Biochemist: The target is multifunctional methyltransferase subunit TRM112-like protein.

Target sequence: MKLLTHNLLSSHVRGVGSRGFPLRLQATEVRICPVEFNPNFVARMIPKVEWSAFLEAADNLRLIQVPKGPVEGYEENEEFLRTMHHLLLEVEVIEGTLQCPESGRMFPISRGIPNMLLSEEETES

Starting binder: QDKEQILELAQEVFSNGESSVVRIFKRYIRNRIPIDKEKVRKRFKPKNRGQMRAFDILIDLLEENQ

Structure prediction before any mutation:
């Protein structure tokens, strides 16, 4: 699971409403998986990132030198875009858990894939 | 390349119950159809604000790639 994916995931357990985000990330295995650098894609993602959720996830993974937010002129700043490309797209959680912050519901990450499946009983809201 | 990354992201975000969203996105990308945001939004019924946000982000990315 990429950190960009984490930034878009939420719990839809019954009764959590808007409180199902961000998911609390814990990892037991993390890998760096190279991805071809696409500065145009990264630049378009920057204004869409929920930065508080990204920073919390990065802190949970013990990542360092993490930008606190977009720098002025970031679209033309290759160093910033390469850093965000690495953090958002190349850091992968292979094994771990995602936890709904409101309900406490745990979702496993296995072989890099988060399992967000819920029973009908869990989704009635 | 952008379209492939957007589709991969959509597959990861909607992998476990919203496979219709992924199939709709594949159709627009694969057939090079200009995305109709309002038409696609009518077919997707987000279960919470987080799913709505994720959908809106992915749809905007696809629209920006046309």

Structural biologist: Every structure and binding outcome we discuss is a computed prediction, not a measurement.

Biochemist: Is the binder mutant D2N+S15D predicted to bind less well than the starting design?

Structural biologist: No, comparable binding is predicted, so the starting design stays. In the binder's first helix, N2 gives up the salt bridge to target R44 but hydrogen-bonds to target N38 and N40 and rests against F41, perhaps an even trade. Binder position 15 makes little contact either way.

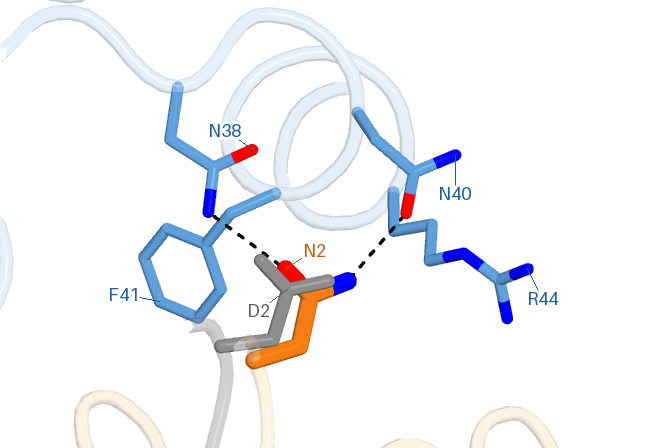
D2N beside target N38, N40, F41 and R44, with the old side chain gray, the new one orange and target residues blue. Only one of the repeated predictions is pictured each time, with dashes for its possible hydrogen bonds; only those that persist from model to model count as bonds in the text.

Biochemist: Explain briefly how R53P+I57M changes binding.

Structural biologist: It leaves predicted binding as is. In the binder's fourth helix, proline loses arginine's hydrogen bonds to target N7 and the K48 backbone. The longer M57 keeps target L8 and K48 and also reaches L4 and M45, which may compensate. Neither mutation is kept.

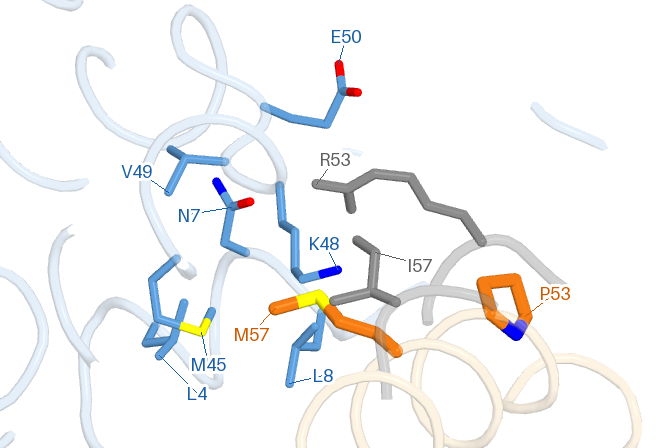
I57M and R53P with target L4, N7, L8, M45 and K48.

Biochemist: If we introduce E12S+R53Q+N65W, should we expect improvement?

Structural biologist: No, expect a decline. Binder S12 still hydrogen-bonds to target T5 but lacks the charge to pair with K2. Binder Q53 lets go of target N7 and K48, while W65 only grazes target R44. The polar losses may add up.

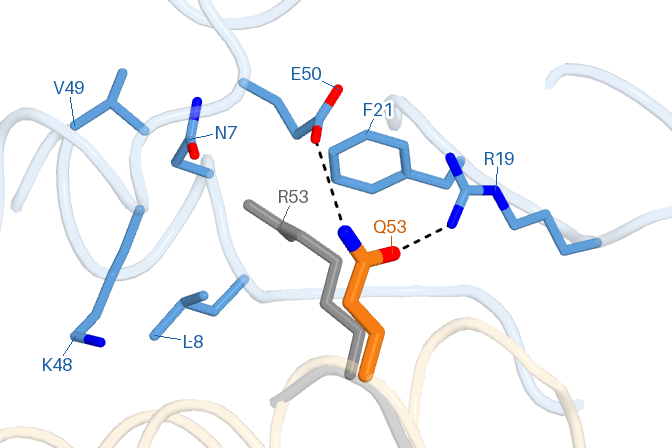
R53Q near target N7, L8 and K48.

Biochemist: Where does I6L+S15Q+L61P land relative to the best design so far?

Structural biologist: Below it, by prediction. Binder L6 still meets target F41, and position 15 stays peripheral. P61 trades leucine's contacts with target M45 and K48 for R44, and binder E64 loses its salt bridge to target K48. Proline may distort the fourth helix.

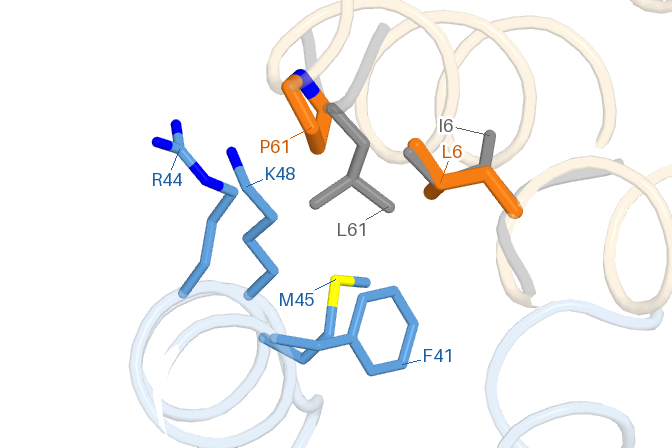
L61P and I6L with target F41, R44, M45 and K48.

Biochemist: Good or bad for binding: E8W+S15K+N16D?

Structural biologist: Bad, in the prediction. Binder W8 reaches target K2 and L89, but binder E12 loses its bonds to K2 and T5. D16 abandons target N115, M116 and L117, including a backbone hydrogen bond, and K15 adds little. Either set of losses could be responsible.

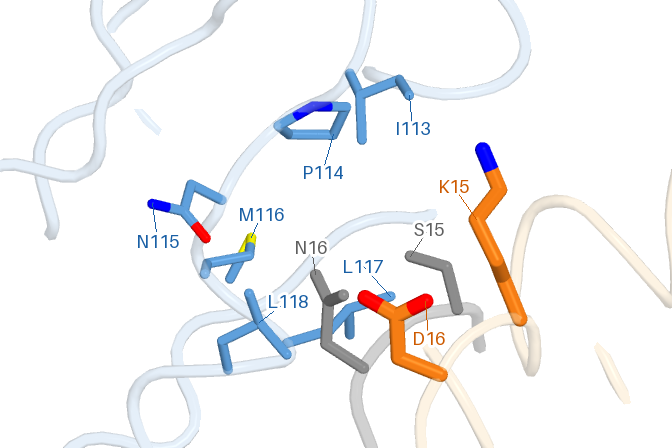
N16D and S15K along target residues I113 to L118.

Biochemist: Judge N16F+R53N: does binding drop?

Structural biologist: Yes, it is predicted to drop. Binder F16 lies against target I113, N115 and L117, but its ring cannot replace asparagine's hydrogen bond to the M116 backbone. The short N53 loses target N7 and K48. The new packing apparently falls short of covering these losses.

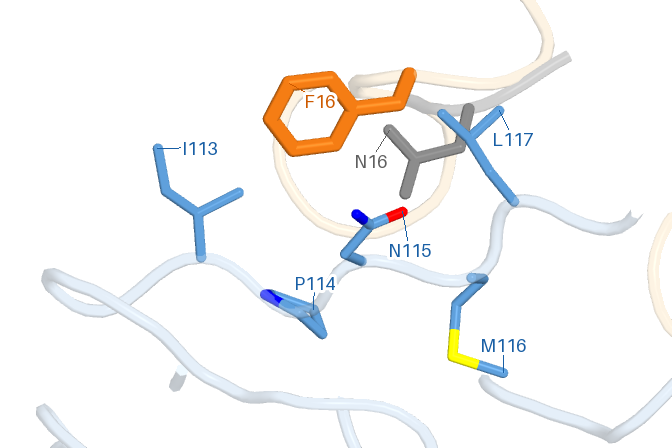
N16F among target I113, N115, M116 and L117.

Biochemist: Is E8W+R53W+E64Q expected to bind less well than the best design so far?

Structural biologist: Yes, far weaker binding is predicted. The binder cannot be placed reliably, so its new contacts are unknown. The mutations add two bulky rings while removing the arginine that bonds to target N7 and an acid that pairs with target K48.

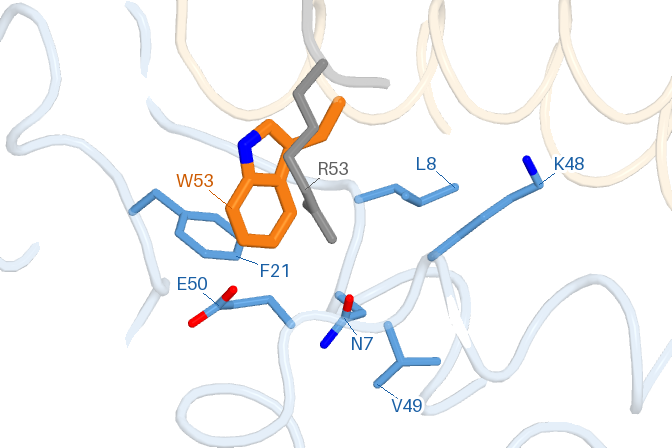
R53W laid onto the earlier design's pose, near target N7, L8, F21 and K48.

Biochemist: How does E8D+N16Q+L61Y change binding?

Structural biologist: It erodes predicted binding. Binder Q16 retains only target M116, and Y61 leaves target M45 and K48 for R44, perhaps too bulky for leucine's place. D8 has no lasting contact, and binder E12 loses its salt bridge to target K2.

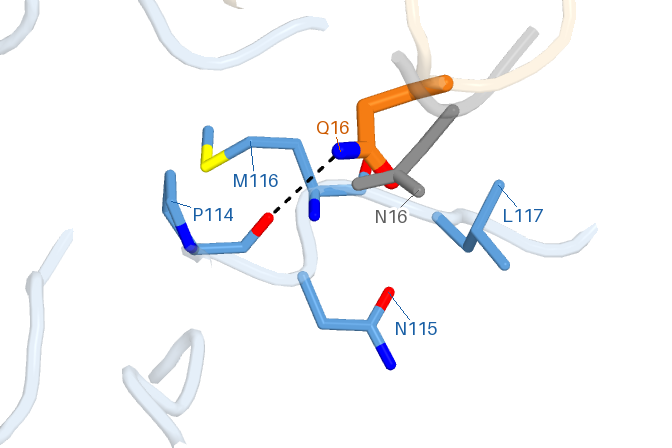
N16Q beside target P114, N115, M116 and L117.

Biochemist: Should we expect I6Y+E12W+N65Q to improve the binder?

Structural biologist: No, expect a steep decline, with no dependable bound structure. Tryptophan removes the acid that engages target K2 and T5, and tyrosine enlarges a side chain already against target F41. Crowding is plausible, but no single mutation can be blamed.

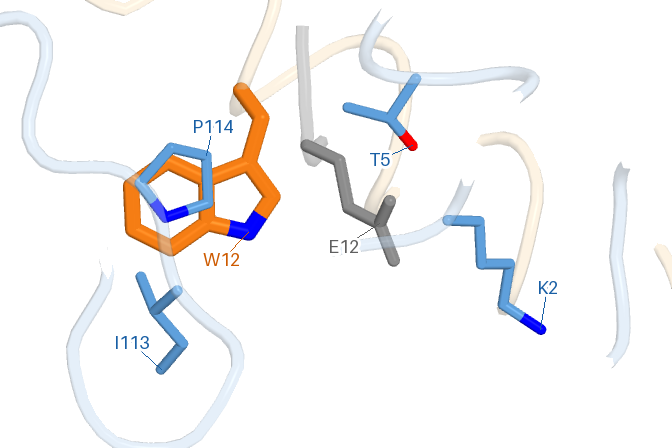
E12W with target K2, T5, I113 and P114.

Biochemist: Where does D60N+L61K land against the best design so far?

Structural biologist: Far below it, and the prediction settles on no trustworthy arrangement. Binder D60 ordinarily pairs with target K48, while L61 rests on target M45 and K48. Neutralizing the acid and putting a positive charge beside that lysine probably spoils both attraction and packing.

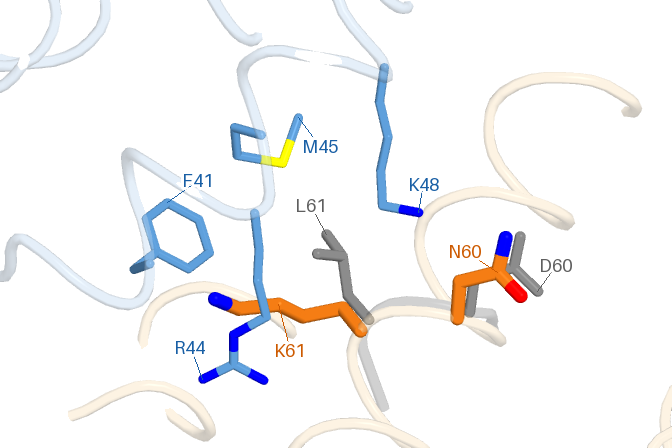
L61K and D60N laid onto the earlier design's pose, near target F41, R44, M45 and K48.

Biochemist: Is P46N+K47R+N48A good or bad for binding?

Structural biologist: Good, with a large predicted gain, and all three mutations carry forward. The contacts don't readily explain it. Binder N46 and R47 have no stable target partner, and A48 gives up hydrogen bonds to target S10 and S11. Changing the end of the third helix and the adjoining loop may let the binder settle differently, since even its distant Q5 and L9 gain contacts, with target V35 and K2 respectively.

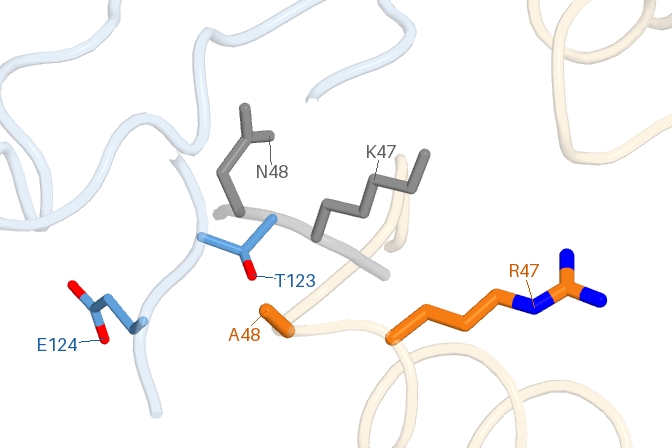
N48A and K47R near target T123 and E124, with the old binder laid onto the new pose.

Biochemist: Judge E8D+I57Q+E64L on that new background: does binding drop?

Structural biologist: Yes, modelled binding drops. In this background, binder E8 and E64 form salt bridges with target K2 and K48 respectively, and both disappear. Q57 gains a hydrogen bond to target K48 but puts a polar group beside the target's nonpolar L8.

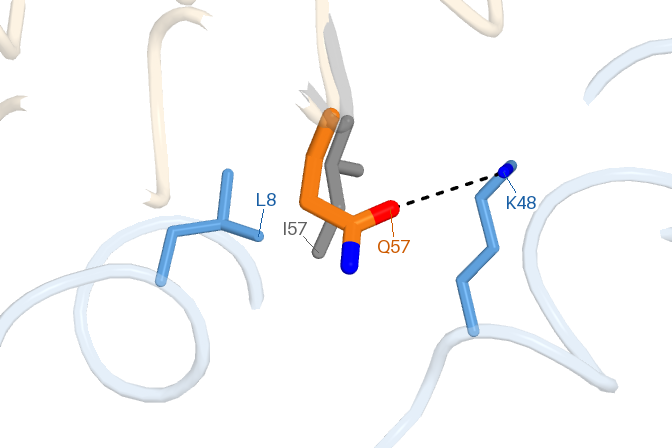
I57Q with target L8 and K48.

Biochemist: Is weaker binding predicted for D2F+G17S?

Structural biologist: No, better binding is predicted, and this becomes the best design so far. Binder F2 gives up polar bonds to target N38 and R44 and sets an aromatic ring against F41, which binder N65 now also contacts. S17 adds a small side chain against target M116. Either mutation could supply the gain.

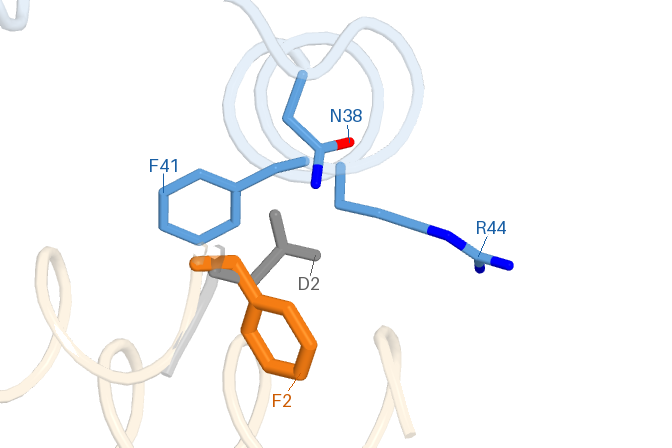
D2F beside target N38, F41 and R44.

Biochemist: Explain briefly what Q51M+N65H does to binding.

Structural biologist: It erodes computed binding. Binder M51 keeps target L9 and adds M116, but loses a hydrogen bond to the S10 backbone. H65 loses both the packing and the backbone hydrogen bond that asparagine makes with target F41, perhaps because a ring fits less well there.

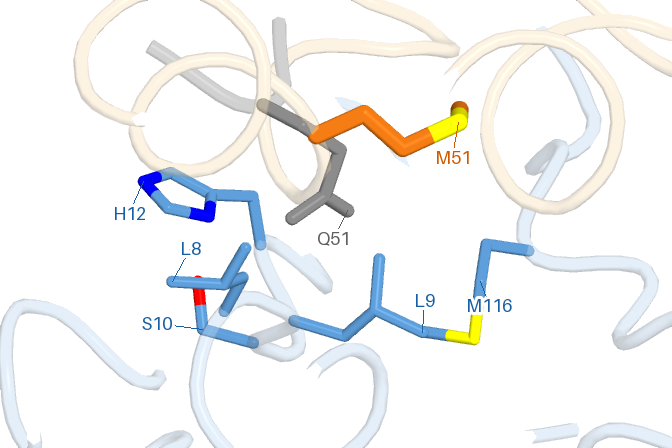
Q51M among target L9, S10, H12 and M116.

Biochemist: If we introduce Q5I+E38K+N65H, should the binder improve?

Structural biologist: No, expect a decline. Binder I5 keeps target F41 and exchanges V35 for L89, while K38 makes no lasting contact. H65 again loses target F41. Its presence in both declining mutants makes N65H a suspect, though it is not tested alone.

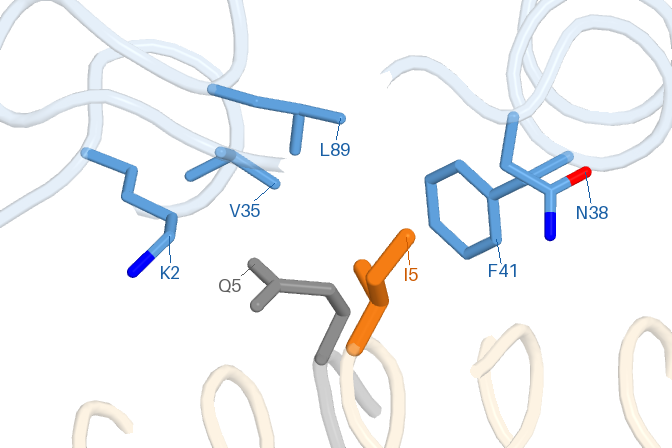
Q5I with target V35, F41 and L89.

Biochemist: Where does A54I+L58K+E64K fall relative to the best design so far?

Structural biologist: Far below it in prediction, with no credible bound arrangement. Binder A54 and L58 both touch target L8, where extra bulk or a buried charge probably fits poorly. E64K also turns a partner of target K48 into a like charge, close to target R44.

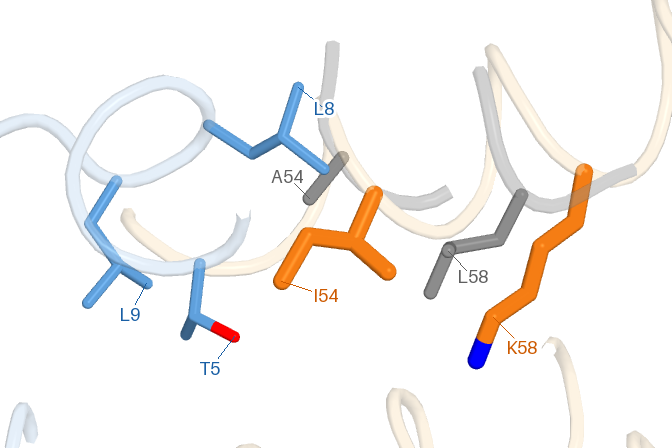
A54I and L58K near target T5, L8 and L9.

Biochemist: Good or bad for binding: F2L+N16D?

Structural biologist: Bad, as modelled. Binder L2 still touches target F41, but D16 loses the hydrogen bond to the target's P114 backbone and only brushes N115. Asparagine can donate a hydrogen bond to a backbone carbonyl and aspartate cannot, which may explain why both mutants containing N16D decline.

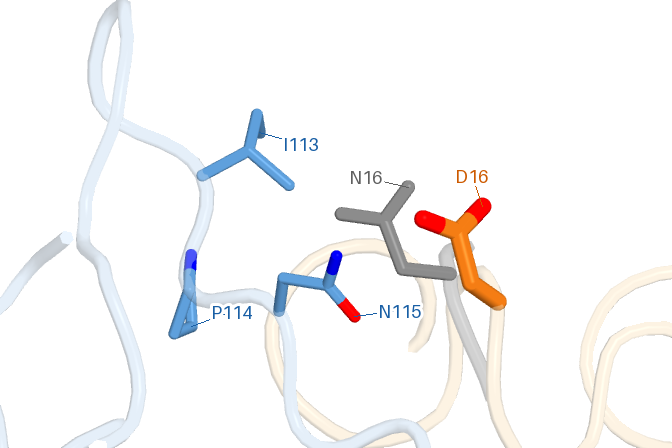
N16D beside target I113, P114 and N115.

Biochemist: Judge E8S+Q51M+I57V: does binding drop?

Structural biologist: No, predicted binding holds steady, though the mutant is not adopted. Binder V57 preserves the contacts with target L8 and K48. S8 loses the salt bridge to target K2, and M51 exchanges target L9 and S10 for M116. Those contacts may be dispensable, or offset as binder R47 engages target L117 and L118.

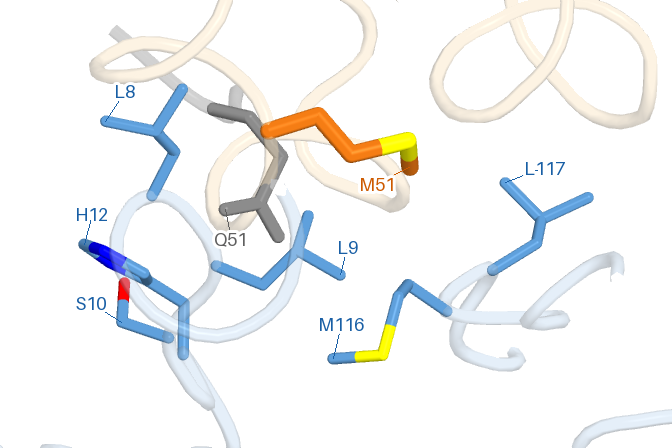
Q51M with target L9, S10, M116 and L117.

Biochemist: Would S20F+Q51M be expected to bind less well than the best design so far?

Structural biologist: No, comparable binding is expected, and neither mutation is kept. Binder position 20 has no lasting target contact with either side chain. M51 again moves to target M116, while binder R47 engages target L117 and L118. This tolerance of Q51M strengthens the suspicion about N65H.

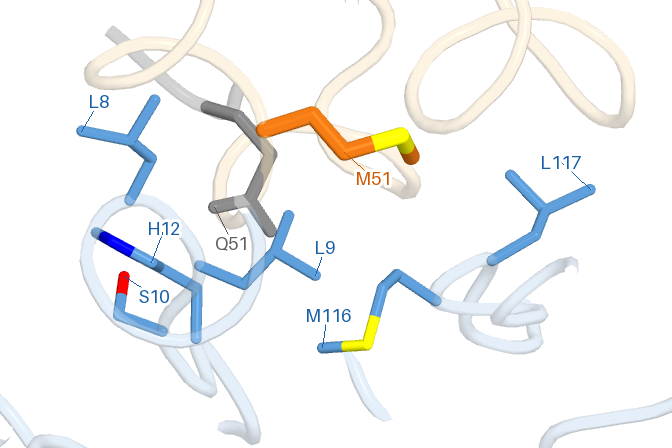
Q51M near target L9, S10, H12 and M116.

Biochemist: Which design comes out best overall?

Structural biologist: The one carrying D2F+G17S+P46N+K47R+N48A. It is predicted to bind far better than the start, with a confidently modelled interface.

Final binder: QFKEQILELAQEVFSNSESSVVRIFKRYIRNRIPIDKEKVRKRFKNRARGQMRAFDILIDLLEENQ

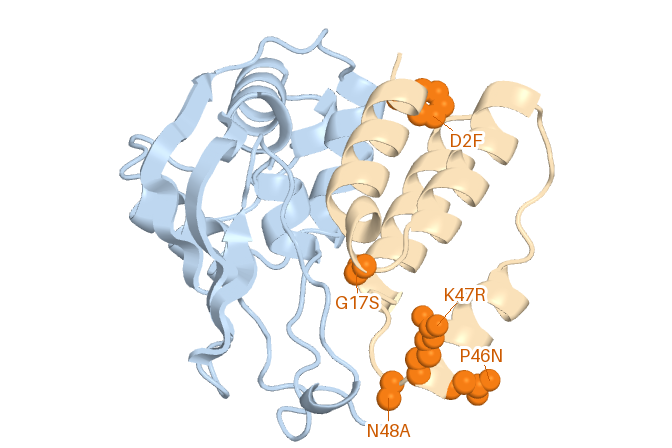
The final complex, with the target pale blue, the binder pale orange and side chains that differ from the start as orange spheres.

Biochemist: What does this target want from a binder?

Structural biologist: The predictions favor two helices with nonpolar contacts flanked by polar ones, although grouped mutations make each position's role an inference. In the first helix, binder F2, Q5 and I6 gather around target F41, and E12 engages target K2 and T5. Binder N16 offers a short amide to the target's P114 backbone, with the small S17 against target M116.

In the fourth helix, they favor compact nonpolar side chains: binder A54, I57 and L58 around target L8, and L61 against target M45. Valine or methionine also appears tolerable at 57. The binder's acidic D60 and E64 complement target K48, and N65 suits the target's F41 backbone. Just before that helix, the binder's N46, R47 and A48 are favored as a set, while position 51 accepts glutamine or methionine.

The predictions disfavor designs with lysine facing target L8 or K48, proline or tyrosine at binder position 61, histidine at 65, or replacements for binder E12 and N16.